# Fitting a helical minibinder to a histidine kinase

How does a small protein cover a greasy patch while satisfying the charges around its edge? This site, on a histidine kinase from Geobacteraceae, offers leucine, isoleucine and methionine side chains bordered by arginines, lysines and aspartates. A binder has to match both kinds of chemistry, here using two helices in 64 residues.

Target sequence: MGRTEGEHALKDPKNITRSRLLIAEDDPMLRQIMGIILRRDNYDIDFAENGQVAVEMWEKGGYDLILMDVQMPWLNGLNATAAIREKEHSHGGHTPIIAMTAHSLQEDRQRCLAAGMDACLSKPLDLKESRQVIQEMLYQAKVEEEIG

Starting binder: MTRAERLAAKEEELERKLQQLLVEYHRLRREFSNDSKAYKALKKVYSEQARAYEKLLDKLERAR

In silico complex, binder last:
């Protein structure tokens, strides 16, 4: 049987390994709604309430993608991302990180990318777009792993 | 419509309601300070409504 629906085979029965997502977000309402939506896409999801917890959880392991709120108290998402990238420079690997930001200006997008984030989503999140961006980034990460 | 099509349409409707809830919550929260009693009440109301939609989505999933 070919994989004709191929590159976006999230719902392919043969793809039984669940991707693990980390969502760093201090607003419990956004955590709740994202959890409702993304668990339906068959992901394993953990939450971090701030940037410091997000870095600690990422370090312990095994996340395939992070959704990172940029505007968190204490350690904001830009600084958390920079901390992760510095550790990856030392130890290898690259975890996809998607910014969630309240500001949609191009300057804010450039700041997110400069901090080492791989994509940006504007709040309020479009849930369909968010699911699609997550799926595309997980797929691209798998392709790079197979090549590399 | 087939049974599968009716379940999928209902699921899509509930996901649209979650989207509308998120947008409305995001808009309204800007009108309150993060520490206000009104903001805390807003979060509770919207959290309860999101849970209600989750329960309906779970019922649809079990019905498949």
């Amino acid at each position: 049987m070919g994989r004709t629906e191929g590159e976006h085979a999230l719902k392919d029965p043969k793809n039984i390994t669940r991707s693990r997502l980390l969502i760093a977000e201090d607003d419990p309402m956004l955590r709740q709604i994202m959890g409702i939506i993304l668990r339906r896409d068959n992901y394993d999801i953990d939450f971090a309430e701030n940037g410091q917890v997000a870095v600690e959880m990422w370090e312990k392991g095994g996340y395939d993608l992070i959704l990172m709120d940029v505007q968190m108290p204490w350690l904001n998402g830009l600084n958390a991302t920079a901390a992760i990238r510095e550790k990856e420079h030392s130890h290898g690997g690259h975890t996809p990180i998607i910014a969630m930001t309240a500001h949609s200006l191009q300057e804010d997008r450039q700041r997110c990318l400069a901090a080492g984030m791989d994509a940006c989503l504007s709040k309020p999140l479009d849930l369909k777009e968010s699911r699609q961006v997550i799926q595309e980034m997980l797929y691209q990460a798998k392709v790079e792993e197979e090549i590399g | 419509m087939t049974r599968a099509e009716r379940l999928a349409a209902k699921e899509e409707e509930l996901e649209r309601k979650l989207q509308q809830l998120l947008v409305e919550y995001h808009r309204l929260r800007r009108e309150f300070s993060n520490d206000s009693k009104a903001y805390k009440a807003l979060k509770k109301v919207y959290s309860e409504q999101a849970r209600a939609y989750e329960k309906l989505l779970d019922k649809l999933e079990r019905a498949r």

Every structure and outcome here is computed, a model's estimate rather than a measurement. Each mutant is compared with the parent, the best design up to that point, and all substitutions are in the binder.

## The hydrophobic patch and its border

What happens with E11F and L22F in the first helix, plus E61R in the second?

Prediction: The mutant binds far more weakly. F11 still touches target R40 but cannot form the glutamate's salt bridge. F22 keeps the leucine's contacts with target L30, I33 and L125 but loses L127. Although R61 gains a hydrogen bond to the backbone of target R39, the binder shifts and its L18 leaves target I36 and I37. Lost charge pairing and added bulk may both contribute.

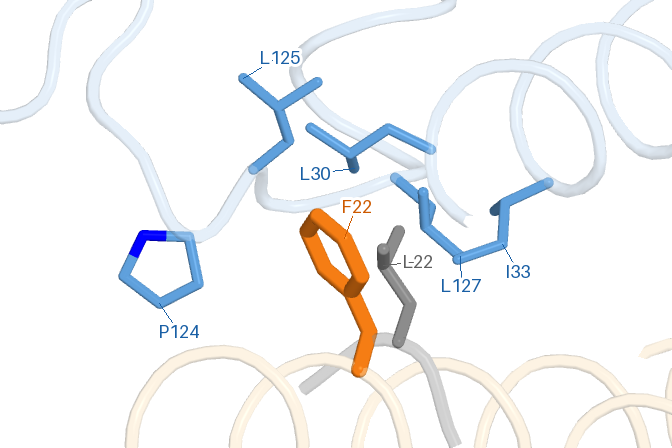
L22F beside target L30, I33, L125 and L127, with the old side chain gray, the new one orange and target residues blue. Each close-up shows one of several predicted models, with close polar atoms joined by dashes; the discussion ignores those that don't recur across predictions.

How does the binder respond to Q19K and R51Q?

Prediction: Binding is much less likely, and the model cannot place the binder reliably. The parent's Q19 hydrogen bonds to the backbone of target L125 and L127, whereas R51 only grazes target Q32. Glutamine's amide can both donate and accept hydrogen bonds while lysine's amine only donates, making Q19K the likelier cause.

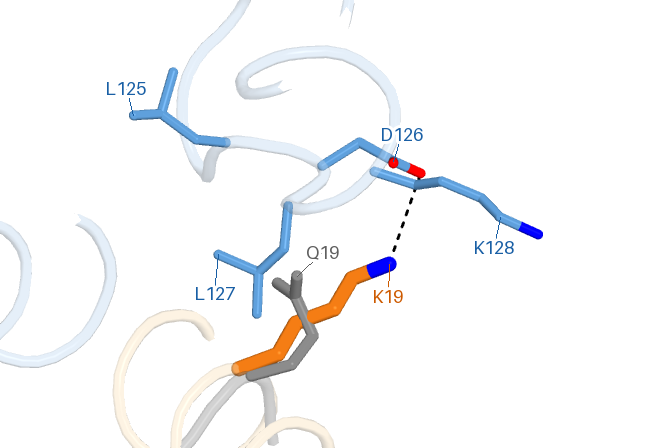
Q19K beside target L125, D126, L127 and K128.

What about L18D, S47Q and A50S?

Prediction: Binding weakens sharply, with no dependable docked structure. In the parent, L18 rests on target I36 and I37, S47 hydrogen bonds to target Q32, and A50 sits at the patch's edge. Pressing an aspartate against isoleucines is probably costly, though the other substitutions may share the blame.

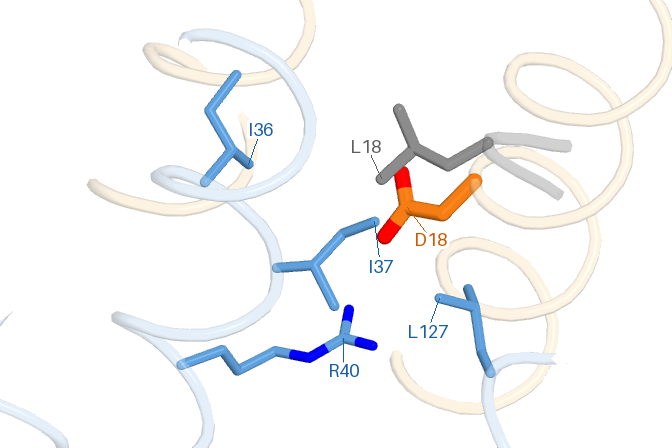
L18D beside target I36, I37, R40 and L127.

Does pairing K17A with Y46H change anything?

Prediction: This mutant is far less likely to bind. Position 17 has no lasting target contact in either form, and H46 meets target M29 as the tyrosine does. Binder R64 even moves away from the like charge of target R40. The contacts do not explain the drop.

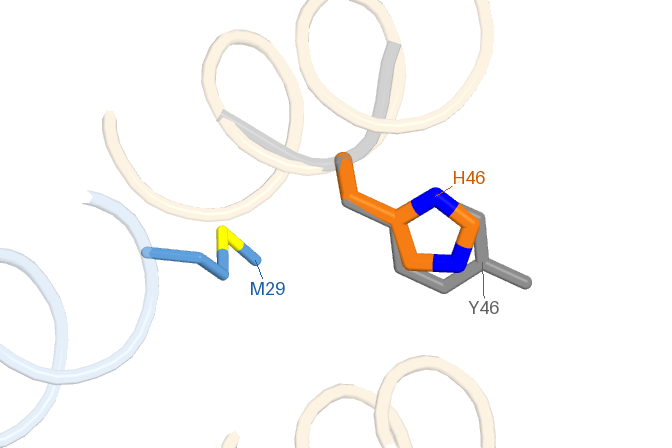
Y46H beside target M29.

Where do E15P, L18A and Y46K lead?

Prediction: Binding stays about the same, and the parent is kept. P15 gives up the glutamate's salt bridges to target R40 and R131 but lies against R40 and L127. A18 still reaches target I36 and I37, while K46 only brushes M29. Binder L14, L21 and L22 gain contacts with the target's isoleucines, which may offset the losses. Proline usually strains a helix, so this tolerance deserves caution.

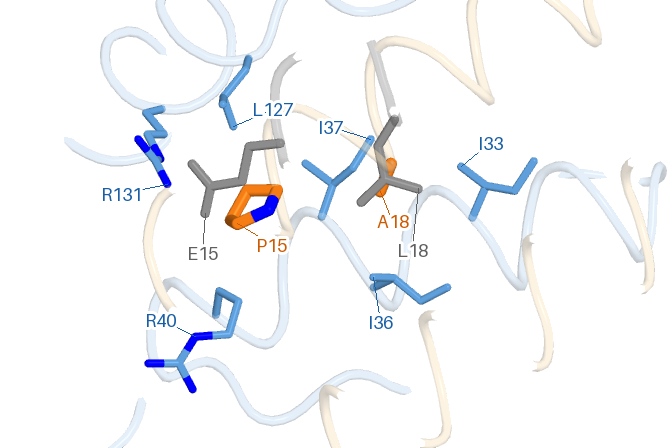
E15P and L18A among target I33, I36, I37, R40, L127 and R131.

And if the substitutions are E15N, L18M and A50D?

Prediction: Binding becomes far weaker, and no trustworthy arrangement emerges. N15 lacks the charge that pairs with target R40 and R131, and M18 replaces the leucine on I36 and I37. Since the previous mutant tolerates changes at both positions, suspicion falls on D50, which brings a charge close to target M29, I33 and I36.

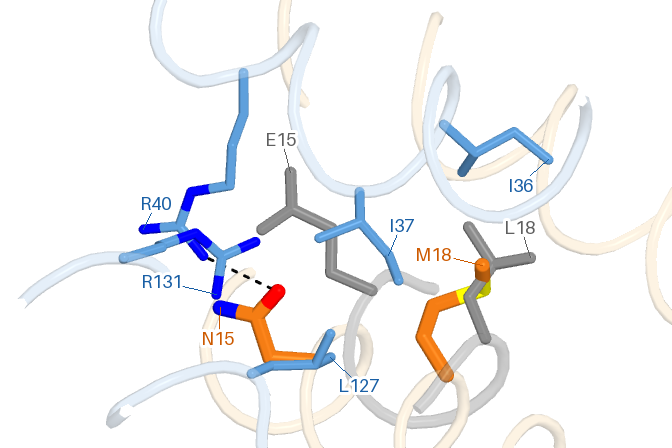
E15N and L18M near target I36, I37, R40, L127 and R131.

What do Y46I and S47F do on the second helix?

Prediction: They weaken binding greatly. Both new side chains touch target M29, but F47 loses the serine's hydrogen bonds to target Q32. Binder L22 also slips off target L30 and L125, suggesting that changes on one helix can unseat the other.

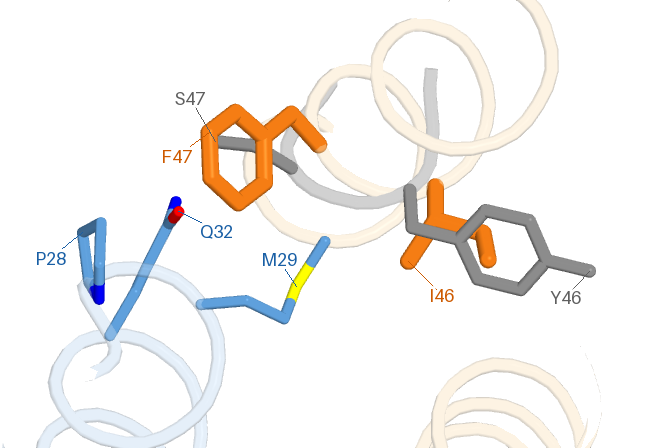
S47F and Y46I near target P28, M29 and Q32.

How do L21T, L22Q and E54R fare?

Prediction: The model finds binding much less likely and offers no reliable complex. L21 hardly reaches the target in the parent, but L22 nestles among target L30, I33, L125 and L127, where a polar amide is probably unwelcome. R54 also reverses the charge that pairs with target R39.

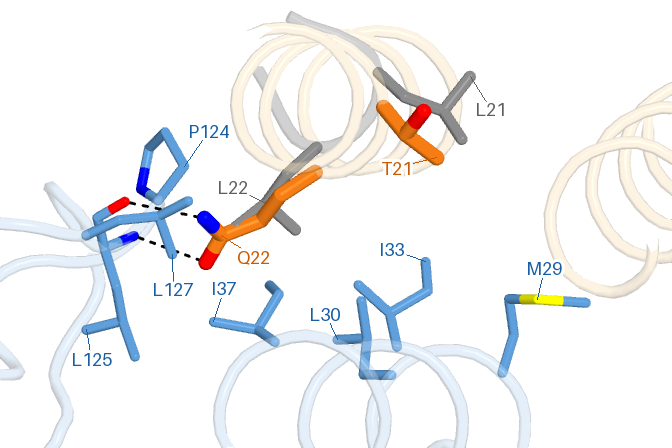
L22Q and L21T near target M29, L30, I33, L125 and L127.

What follows from Q19A, L22K and S47N?

Prediction: The mutant binds much more weakly, and its position on the target is uncertain. Alanine cannot reproduce Q19's hydrogen bonds to the target backbone, lysine brings charge to L22's hydrophobic seat, and asparagine replaces the serine bonded to target Q32. Any of these could matter.

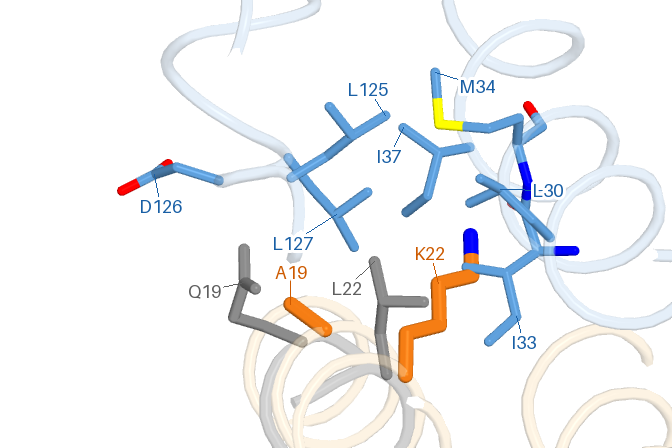
L22K and Q19A, laid onto the parent's pose, near target L30, I33, L125, D126 and L127.

## The polar rim

What is the effect of E15Q with R29L?

Prediction: Binding weakens. Q15 keeps contact with target I37 and hydrogen bonds to R131, but the salt bridges to R40 and R131 are gone. L29 likewise loses the arginine's salt bridge to target D27. Removing charge pairs at both ends of the site plausibly explains the decline.

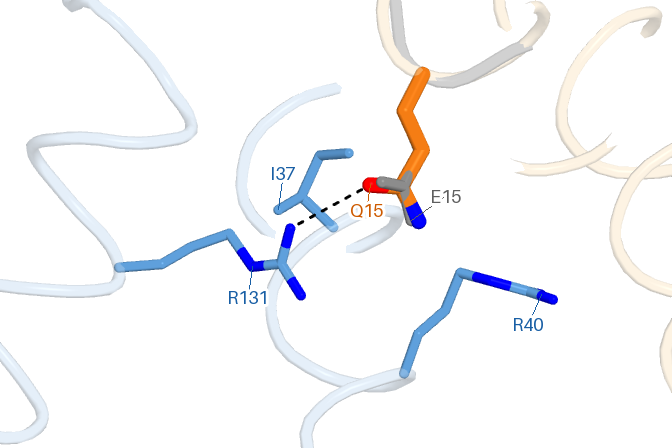
E15Q beside target I37, R40 and R131.

How about Y25M, H26D and A50V?

Prediction: The binder holds more weakly. M25 stays on target M29 but loses the tyrosine's hydrogen bond to D27, and D26 keeps target P124 but loses K123. V50 makes fuller contact than alanine with target M29, Q32 and I33, yet binder L22 leaves target L30 and L125. Packing gained in one place may come at the expense of another.

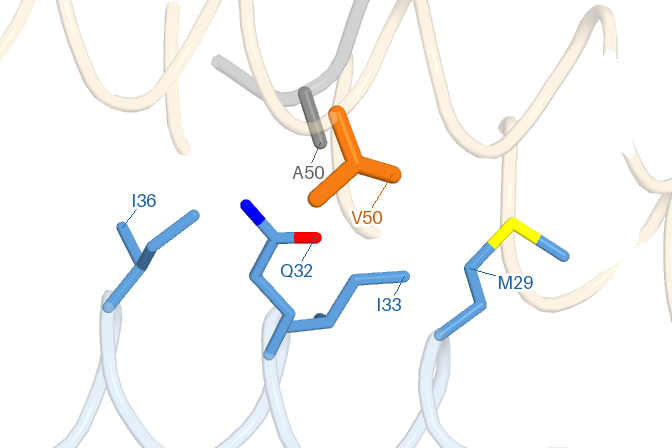
A50V beside target M29, Q32, I33 and I36.

What comes of combining S47N and R51Q?

Prediction: Binding is less likely. Both new amides could in principle hydrogen bond to target Q32, but they only skim it, and the serine's bonds disappear. Geometry seems to matter here as well as polarity.

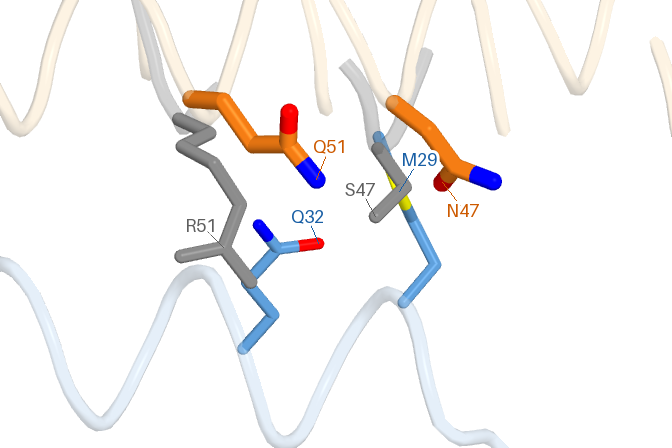
S47N and R51Q near target M29 and Q32.

What if E15D is paired with R51D?

Prediction: The mutant binds more tightly and becomes the parent. D15 retains the salt bridges to target R40 and R131, though it no longer reaches I37. D51 hydrogen bonds to target Q32, which the arginine hardly meets. Binder L21 and K43 gain contacts with target I33 and M29, respectively, while L22 loses L30 and L127. The new hydrogen bond is a plausible source of the gain, but the substitutions are not tested separately.

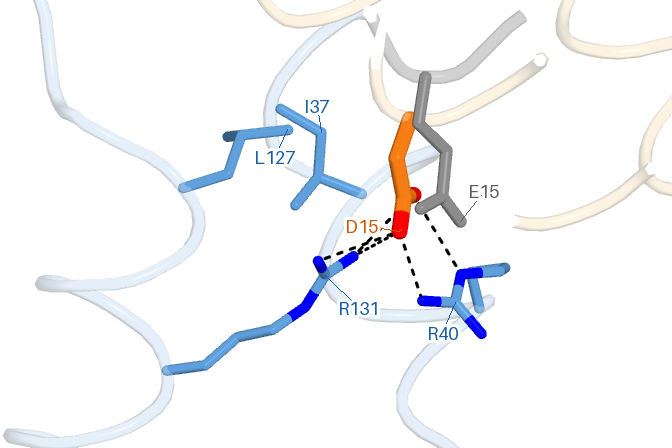
E15D beside target I37, R40, L127 and R131.

## Around the target's D27, M29 and P124

How does this parent take Y25W and Y46H?

Prediction: Binding weakens severely, so neither is kept. W25 preserves the hydrogen bond to target D27 and the contact with M29, but loses L30. H46 touches target M29 more fully than the tyrosine, while binder K43 leaves it and E54 loses a hydrogen bond to target Q32. These modest changes explain little, though Y46H also appears in an earlier large decline.

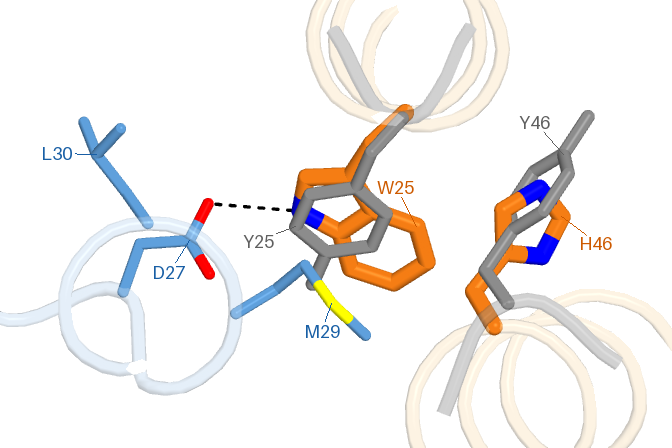
Y25W and Y46H near target D27, M29 and L30.

What do V23L, H26S and Y46H bring?

Prediction: The mutant is far less likely to bind. L23 keeps valine's contact with target P124, but the small S26 loses the histidine's hold on K123 and scarcely reaches P124. H46 again meets target M29 as binder K43 withdraws. Every mutant carrying Y46H fares badly, which casts suspicion on it without isolating it.

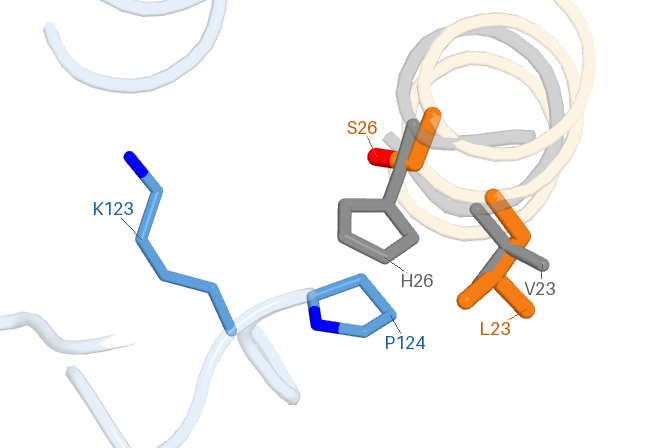
H26S and V23L beside target K123 and P124.

What happens with D15E, Y25W and K43L?

Prediction: Binding strengthens, and all three pass into the new parent. The restored E15 reaches target I37 again while keeping its salt bridges. W25 hydrogen bonds to target D27 and lies against D27 and M29. L43 covers target P28 as well as M29, a nonpolar surface that should suit leucine better than lysine. Binder L22 regains target L30 and L127, although E54 loses its salt bridge to R39. Tryptophan thus appears acceptable at 25, which points further to Y46H in the earlier pairing.

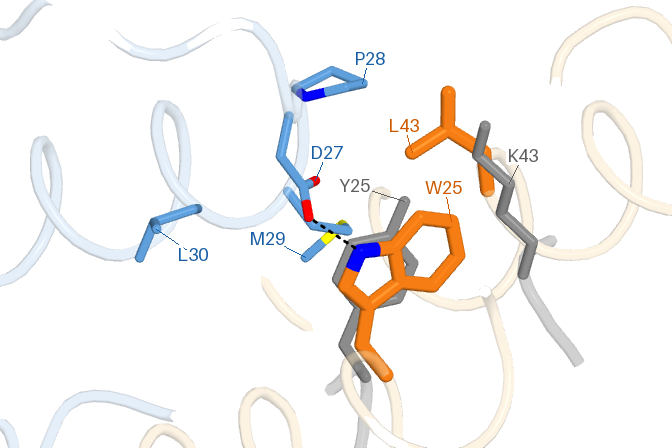
Y25W and K43L near target D27, P28, M29 and L30.

## Along the target helix from L30 to R40

How do E15Q, A50I and L57Q play out?

Prediction: The mutant binds far more weakly, and the parent stays. Q15 trades its salt bridges for a hydrogen bond to target R131. Q57 touches target I36 in place of the leucine's packing and backbone hydrogen bond with R40, and binder E11 loses its R40 salt bridge, though E12 gains one. I50 presses on target M29, Q32 and I33 while binder L22 loses L30, echoing A50V. Both crowding and a rearranged grip on R40 may contribute.

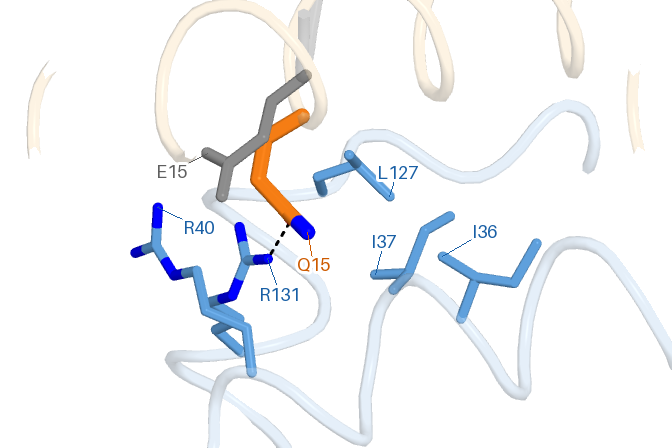
E15Q near target I36, I37, R40, L127 and R131.

What about L21M with L22F?

Prediction: Binding is weaker, so both are set aside. M21 remains marginal to the interface. F22 keeps the leucine's contacts and adds target M34 and L125, but binder L18 loses target I33. The ring may fit less well despite touching more.

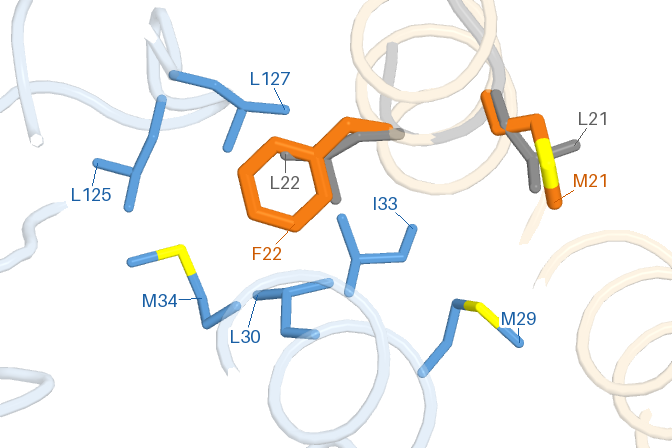
L22F and L21M near target M29, L30, I33, M34, L125 and L127.

## What this target wants

The best design comes from the D15E, Y25W and K43L mutant and is predicted to bind far more tightly than the start. With position 15 back to glutamate, its net substitutions are Y25W, K43L and R51D.

Final binder: MTRAERLAAKEEELERKLQQLLVEWHRLRREFSNDSKAYKALLKVYSEQADAYEKLLDKLERAR

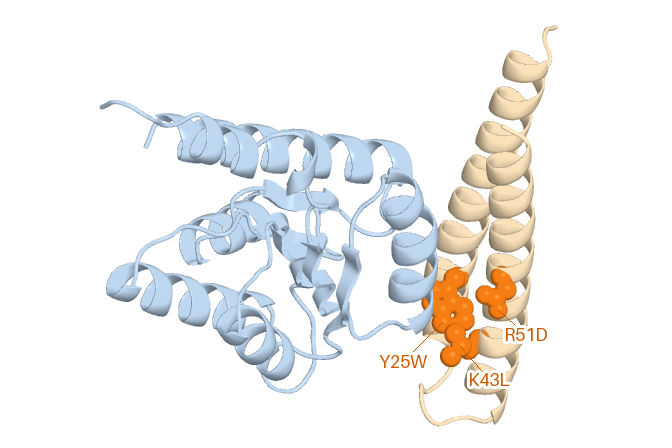
The final complex, with the target pale blue, the binder pale orange and side chains that differ from the start as orange spheres.

Since substitutions always come in groups, preferences at single positions are inferences. At the center, the predictions favor aliphatic side chains: binder L18 on target I33, I36 and I37, and L22 among L30, I33 and L127. Binder Q19 bonds to the backbone of target L125 and L127, with V23 and H26 against nearby P124.

At one end, they favor binder acids at 11, 12 and 15 facing target R40, K128 and R131, with L57 against R40, although one mutant tolerates losing the charge at 15. At the other, they favor an aromatic hydrogen bond donor at 25 and arginine at 29 for target D27, with L43 and Y46 covering target M29. Short polar side chains, binder S47 and D51, suit target Q32.

The predictions argue against charge at 18, polar or aromatic replacements for L22, replacing Q19 or H26, histidine at 46, and anything larger than serine at 47 or alanine at 50.